Scientist: How can a small binder cover a helical surface where greasy side chains lie among charged ones that resist being buried? The target is a hemerythrin-like domain-containing protein from Burkholderiales.

Target sequence: MRETPTLTWGDALLMGHGPMDEIHQEFVQLAGRLETACDEQLSGLLQTMEAHLQHHFAEEDQWMLSTGFPPRDCHIDEHAAVLKSVAEVRVKLAEGNVALCRDLTRALLDWFPGHATHLDSALAHWLSKQRFGGKPVVIRRNILSSAESH

Starting minibinder: MILDLASGNITKEEVERWLKEGKKELIKERLKKFGKGLFSSKELTAISINIQLNSFRVIARSALHFIPPEYVEEAAKLVEETYEELKKELQ

Backbone model:
């Protein structure tokens, strides 16, 4: 009955930014606990995961905002959308909807590798350049003439 | 720029070439393949579809900050078209 978690911490998830790697490792641990938990444990684990994601995204959002990371707006919007889904499921779980919590757990496991690899890796590289006192990476500001600023 | 837009390694030079040659359907095919690759679960739920479709759109739009400005408007249109096509196919 004991199953190996779907997502395990390893080199494929390392971003090279110490604080980010620590936060990502905690996510992986919590996701694994949710994946293998019995129904009675889900409420406590989901609350712990929600608190983790609130802190996780707040740290990354602050790093993006304070350094002027060019694609920050859409990245921050994704963080907010994930948190909204988690909060809605927390309410439904309190009403007895265990299946929806299982669905959310699978969605987070599916989501995280792509998010980390494609979005957080770019942020980690950007932060590395900022730490050495360098200029922002060569990125064109507002190169879309349409709706991105909305 | 290393851009992984279509389930594989799309280079800046390939995007430029295909846009120049008017091969927008090939770009959309690669974008759609990338978007489908974000789904690893056998069972697609409404939560998974919502989160991953949004993530596809965010990743693709973020990548637009790294391509030459003369291609950005056309690439953004292709991203939005692909997003809508994926949304219809998955619902």
């Amino acid at each position: 009955m004991r199953e190996t978690p779907t997502l395990t911490w390893g080199d494929a998830l390392l971003m090279g930014h110490g604080p980010m790697d620590e936060i990502h490792q905690e996510f992986v641990q919590l996701a694994g606990r949710l994946e293998t938990a019995c129904d009675e444990q889900l409420s406590g684990l989901l609350q712990t995961m929600e608190a983790h994601l609130q802190h996780h995204f707040a740290e990354e959002d602050q790093w993006m905002l304070s350094t002027g990371f060019p694609p920050r707006d859409c990245h921050i919007d994704e963080h907010a959308a994930v948190l909204k889904s988690v909060a809605e499921v927390r309410v439904k779980l309190a009403e007895g909807n265990v299946a929806l919590c299982r669905d959310l757990t699978r969605a987070l496991l599916d989501w995280f590798p792509g998010h980390a690899t494609h979005l957080d890796s770019a942020l980690a590289h950007w932060l590395s350049k900022q730490r050495f006192g360098g200029k922002p990476v060569v990125i064109r500001r507002n190169i879309l003439s349409s709706a991105e600023s909305h | 720029m290393i851009l992984d837009l279509a389930s594989g390694n799309i280079t800046k030079e390939e995007v430029e070439r295909w846009l120049k040659e008017g091969k927008k359907e090939l770009i959309k095919e690669r974008l759609k393949k990338f978007g489908k690759g974000l789904f690893s679960s056998k069972e697609l739920t409404a939560i998974s579809i919502n989160i991953q479709l949004n993530s596809f759109r965010v990743i693709a739009r973020s990548a637009l900050h790294f391509i030459p400005p003369e291609y950005v408007e056309e690439a953004a249109k292709l991203v939005e078209e692909t997003y809508e096509e994926l949304k219809k196919e998955l619902q």

Colleague: It needs both nonpolar packing and suitable polar partners. All the structures and binding outcomes we discuss are computed, not measured.

Scientist: Binder Leu38, in a loop, grazes target Asp110 and Gly114. What does Leu38 to Glu do?

Colleague: Predicted affinity decreases sharply, and no reliable binding pose emerges. Repulsion from target Asp110 is a plausible cause. Leucine stays.

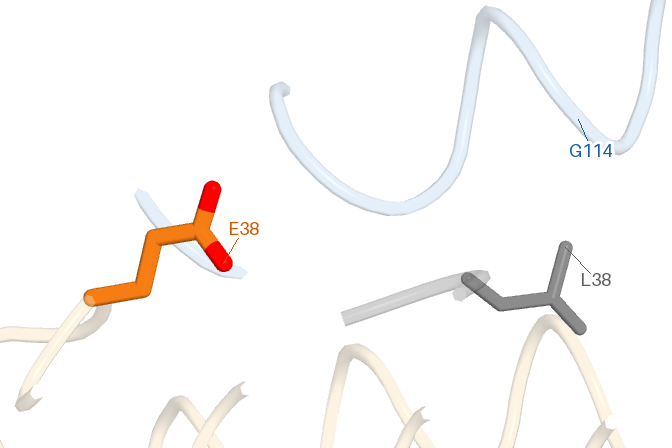
Leu38 to Glu, overlaid on the earlier pose near target Gly114, with the old side chain gray, the new orange and the target blue. Each close-up shows one of several predicted models, with close polar atoms joined by dashes; some don't hold up in repeat predictions, and the text doesn't count them.

Scientist: In the binder's second helix, Asn54 brushes target Glu78 and Ala81, while His65 rests on target Pro70 and Pro71. What about Asn54 to Trp with His65 to Glu?

Colleague: That mutant underperforms badly in silico and is dropped. Trp54 meets target Ala81, while Glu65 keeps only Pro71. Either the added bulk or the reduced proline packing could be responsible.

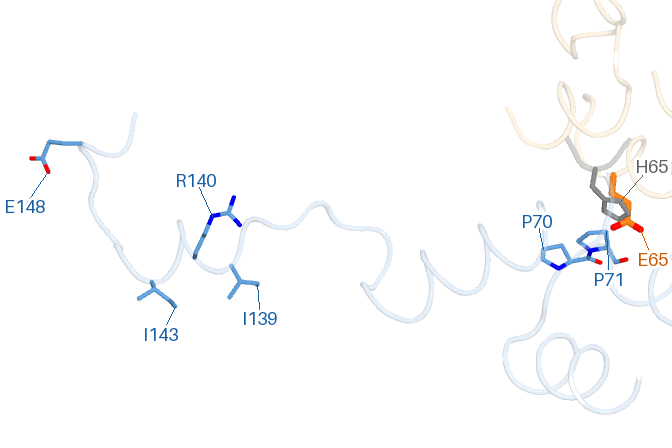
His65 to Glu, with target residues including Pro70 and Pro71.

Scientist: Val58, on the same helix, lies against target Cys74, Glu78 and Leu119. And Val58 to Thr?

Colleague: Predicted affinity increases, making this the best design so far. Threonine keeps those contacts and hydrogen-bonds to Glu78. It probably suits this spot by combining valine's branched shape with a hydroxyl for the carboxylate.

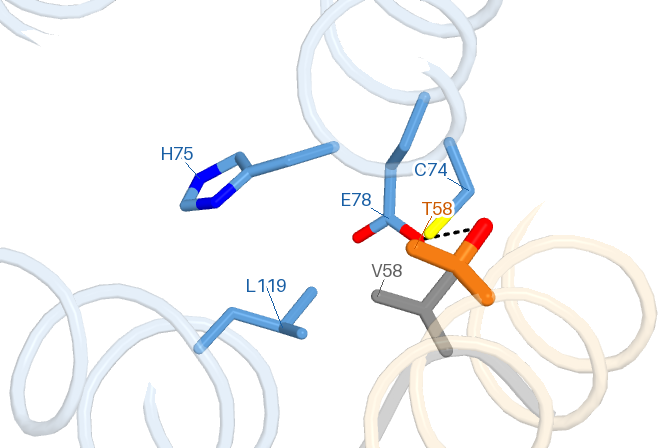
Val58 to Thr beside target Cys74, His75, Glu78 and Leu119.

Scientist: Binder Leu38 skims target Asp110, and binder Ile59 sits against target His118 and Leu119. How does Leu38 to Met with Ile59 to Trp fare?

Colleague: It greatly underperforms the Thr58 design in silico, so neither change stays. Met38 has no lasting contact, and Trp59 keeps the same partners. Tryptophan may be too bulky, but the contacts don't explain the loss.

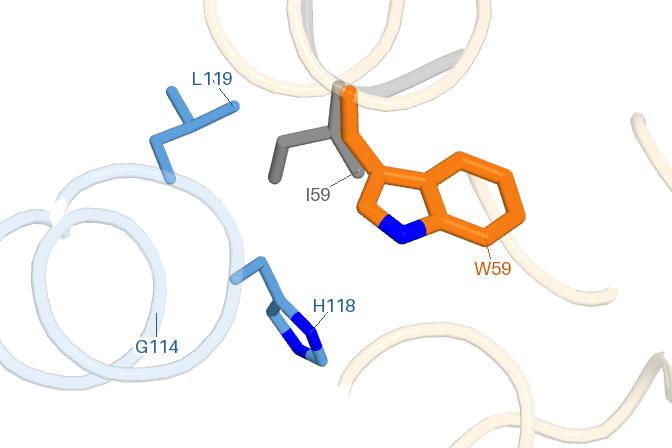
Ile59 to Trp with target Gly114, His118 and Leu119.

Scientist: What about Arg61 to Lys, where the second helix just reaches target Cys74?

Colleague: Predicted affinity is essentially unchanged, and arginine stays. Lysine, also long and positive, makes the same marginal contact. Binder His65 gains a hydrogen bond to the target's Pro70 backbone, without evident benefit.

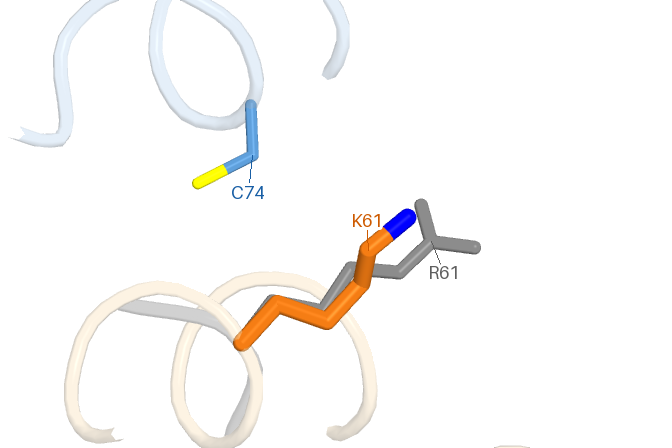
Arg61 to Lys near target Cys74.

Scientist: Along that helix, Ile47 contacts target Leu100, Leu104 and Ala107, Asn50 grazes target Ser85, and Ser55 hydrogen-bonds to target Glu78. Suppose we combine Ile47 to Ser, Asn50 to Arg and Ser55 to Ala?

Colleague: A large decrease in predicted affinity rules that mutant out. Ser47 meets target Asp103 instead of the nonpolar patch, Arg50 finds no steady partner, and Ala55 only brushes target Glu78 and Trp111. Lost packing and the lost hydrogen bond may both contribute.

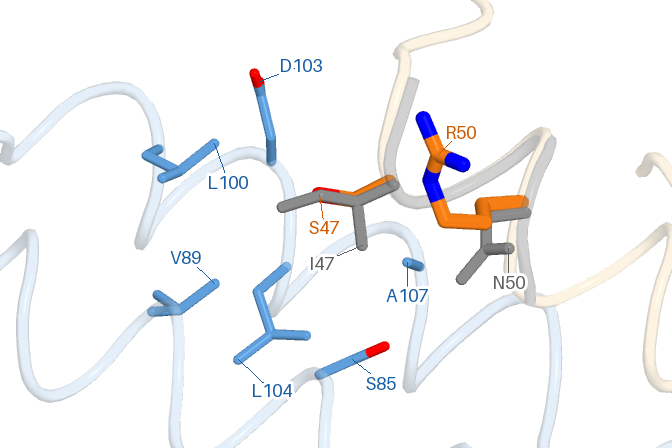
Ile47 to Ser and Asn50 to Arg, with target Ser85, Val89, Leu100, Asp103, Leu104 and Ala107.

Scientist: And Asn50 to Thr, by target Ser85, with Ile51 to Met, where the helix leans on target Trp111?

Colleague: Predicted affinity holds about level, and neither is kept. Thr50 has no stable contact, while Met51 reaches target Val82, Ala107, Leu108 and Trp111. Binder Ser62 also meets target Pro71. The contacts leave the lack of gain unexplained.

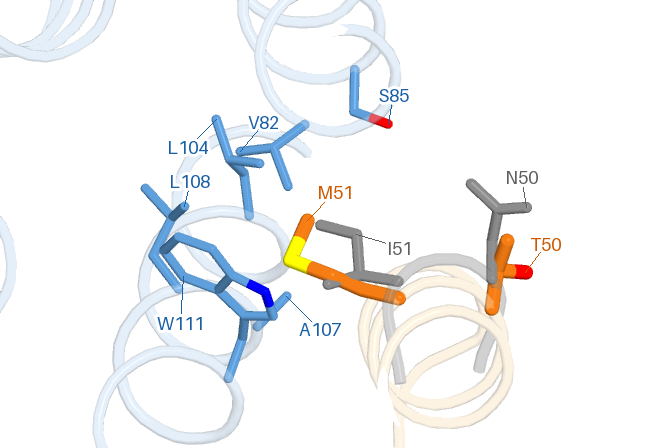
Ile51 to Met and Asn50 to Thr, with target Val82, Ser85, Leu104, Ala107, Leu108 and Trp111.

Scientist: In the binder's loops, Asn9 has no regular partner and Leu38 lightly touches target Asp110. What comes of Asn9 to Ser with Leu38 to Phe?

Colleague: The pair underperforms in silico and is set aside. Neither new residue engages the target, and binder Ile47 loses target Ala107, perhaps reflecting a small change in seating.

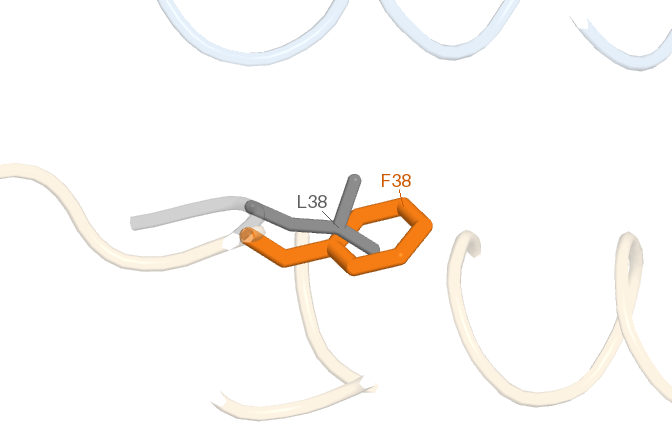
Leu38 to Phe, with no target residue near enough to draw.

Scientist: Binder loop residue Ser41 grazes target Arg106 and Asp110, and Ile51 rests on target Trp111. How about Ser41 to Asn with Ile51 to Val?

Colleague: Predicted affinity decreases, so both are discarded. Asn41 makes no steady contact, though binder Lys42 now meets target Asp110. Val51 keeps Trp111 but, being smaller, may fill the space less well.

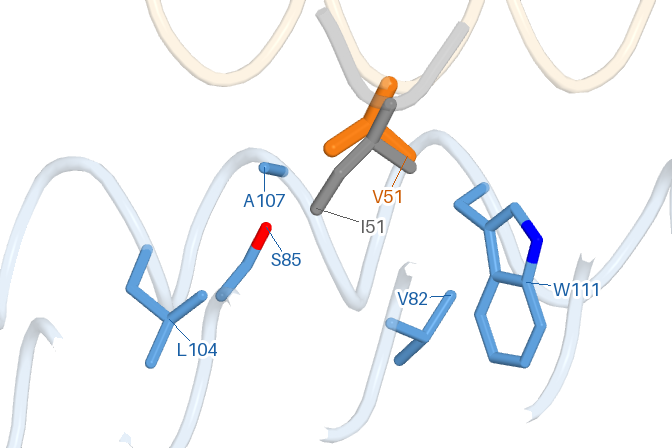
Ile51 to Val among target Val82, Ser85, Leu104, Ala107 and Trp111.

Scientist: From that same light contact, what does Ser41 to Tyr do alone?

Colleague: It roughly ties the best design so far in silico, and serine stays. The ring lies against target Arg106 and Asp110, but shielding those charges from water may offset the packing.

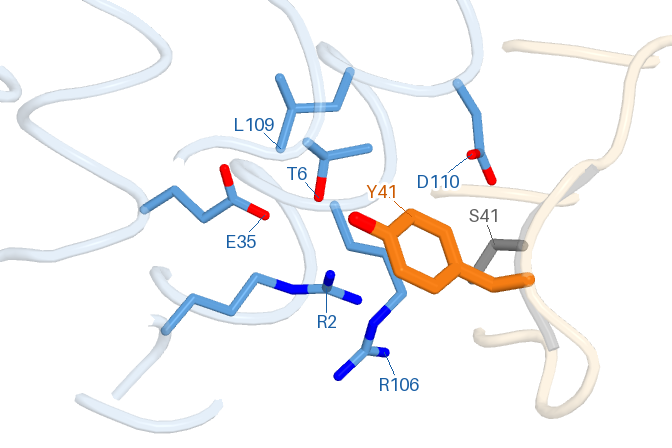
Ser41 to Tyr, with target residues including Arg106, Leu109 and Asp110.

Scientist: In the second helix, Ser48 touches target Ala107, while Phe66 lacks a steady partner. What of Ser48 to Tyr with Phe66 to Tyr?

Colleague: This mutant outperforms in silico, and both changes carry forward. Tyr48 covers target Arg106, Ala107 and Asp110, hydrogen-bonding to the aspartate. Tyr66 brushes target Phe69, Pro71 and Ala122. Binder Ser41 and Glu43 gain hydrogen bonds to target Arg106, while binder Gln52 and Ser55 lose theirs to the target. Tyr48's ring and hydroxyl offer a plausible explanation, but neither change is tested alone.

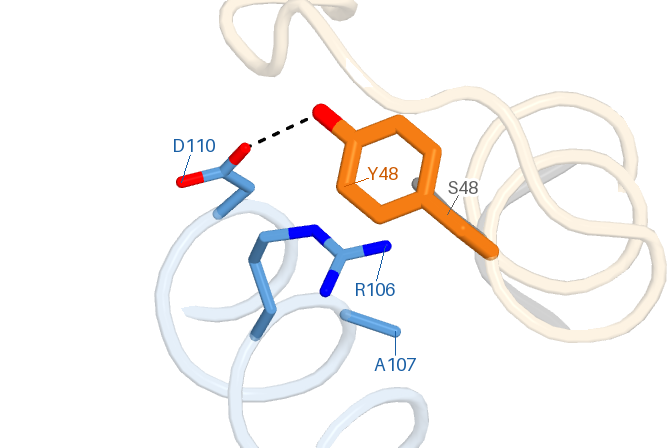
Ser48 to Tyr with target Arg106, Ala107 and Asp110.

Scientist: Binder Ile51 now contacts target Ala107 and Trp111, whereas Lys28 in the first helix and Leu44 in the second have no lasting contacts. What about Lys28 to Glu, Leu44 to Gly and Ile51 to Phe?

Colleague: Together they increase predicted affinity, giving a new best design so far. Phe51 nestles among target Val82, Ser85, Leu104, Ala107, Leu108 and Trp111, a mostly nonpolar pocket that probably suits a broad ring. Gly44 grazes target Leu100 and Asp103, and Glu28 remains unengaged. The pose also shifts: binder Leu3 and Leu5 replace Phe34 at target His118, and binder Ala6 meets target His125. The credit can't go to one change.

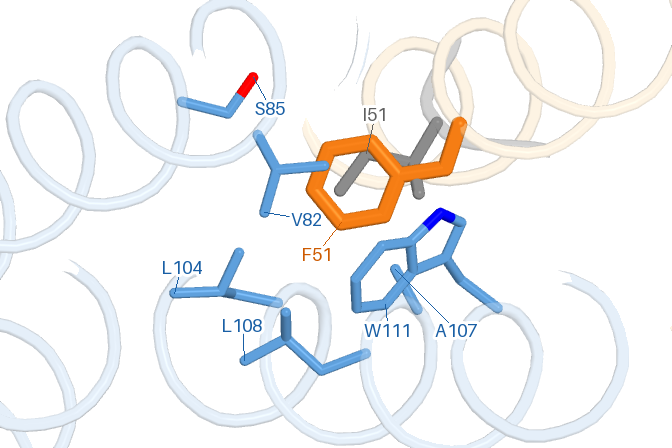
Ile51 to Phe among target Val82, Ser85, Leu104, Ala107, Leu108 and Trp111.

Scientist: Binder Leu38 now has a backbone hydrogen bond with target Arg106, and Val15 in the first helix has no steady contact. And Val15 to Leu with Leu38 to Tyr?

Colleague: The pair outperforms in silico and is kept. Leu15 stays out of the interface. Tyr38 retains the backbone bond, packs against target Arg106 and Asp110, and hydrogen-bonds to Asp110, while binder Ser41 bonds to target Asp103. The hydroxyl may supply a donor that Glu, Met and Phe lack, though those are tried in earlier designs, and Leu15 could contribute.

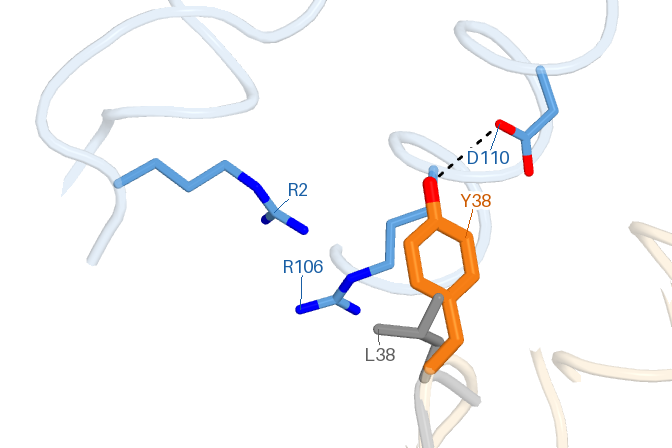
Leu38 to Tyr with target Arg2, Arg106 and Asp110.

Scientist: Next door in the loop, Phe39 lies on target Asp103 and Arg106. What does Phe39 to Gln do?

Colleague: Predicted affinity hardly moves, and phenylalanine stays. Gln39 has no consistent contact, suggesting that this packing contributes little.

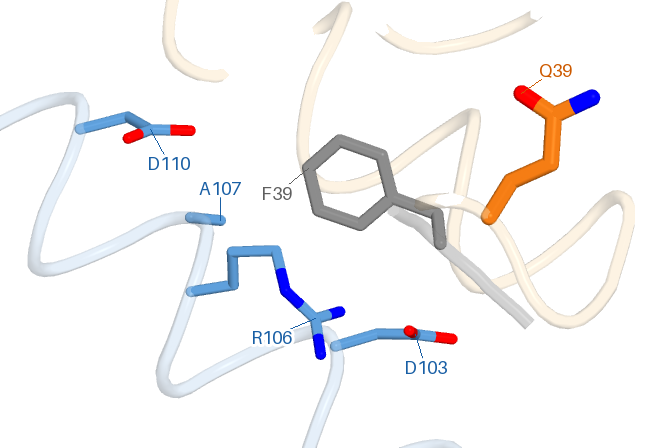
Phe39 to Gln with target Asp103, Arg106, Ala107 and Asp110.

Scientist: And Gln52 to Tyr, where the second helix now only skims target Asp110 and Trp111?

Colleague: It underperforms in silico, so glutamine remains. Tyr52 finds no stable partner. Its stiff ring may fit poorly, but the contacts give no clear reason.

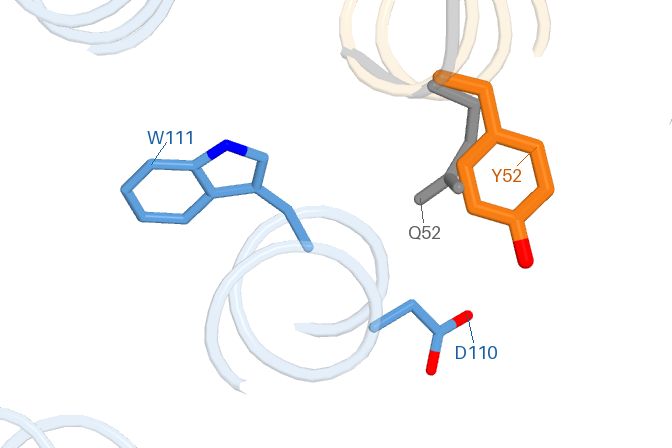
Gln52 to Tyr near target Asp110 and Trp111.

Scientist: Which design is best overall?

Colleague: The one carrying Val15 to Leu, Lys28 to Glu, Leu38 to Tyr, Leu44 to Gly, Ser48 to Tyr, Ile51 to Phe, Val58 to Thr and Phe66 to Tyr. It far outperforms the start in silico, with a confidently predicted interface.

Final sequence: MILDLASGNITKEELERWLKEGKKELIEERLKKFGKGYFSSKEGTAIYINFQLNSFRTIARSALHYIPPEYVEEAAKLVEETYEELKKELQ

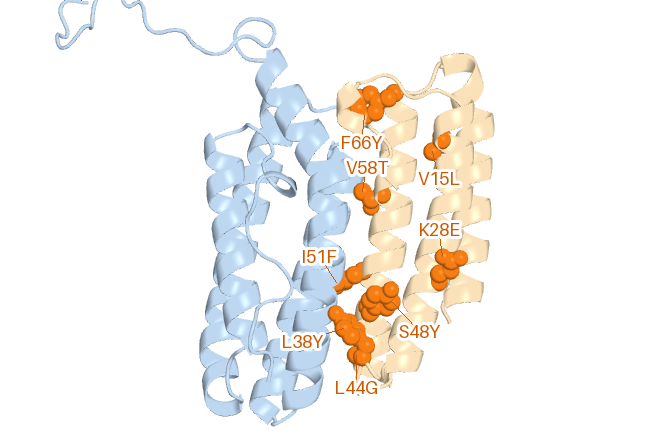
The final complex, with the target pale blue, the binder pale orange and the changed side chains as orange spheres.

Scientist: So what does this target want from a binder?

Colleague: The predictions favor a nonpolar center bordered by hydroxyls. Binder Phe51 fills the pocket beside target Trp111, with binder Ile47 on target Leu100 and binder Ile59 on target His118 and Leu119. Hydroxyl-bearing binder residues face the target's acids: Thr58 at Glu78, Tyr38 and Tyr48 at Asp110, and Ser40 and Ser41 at Asp103. Only Thr58's benefit is isolated. At the edges, the binder's N-terminus meets target His118 and His125, and its His65 and Tyr66 rings rest on target Pro71.

The predictions disfavor an acid at binder position 38 and tyrosine at 52. Less certainly, since these come with other changes, they argue against shrinking 47 or 51, tryptophan at 54 or 59, and an acid at 65.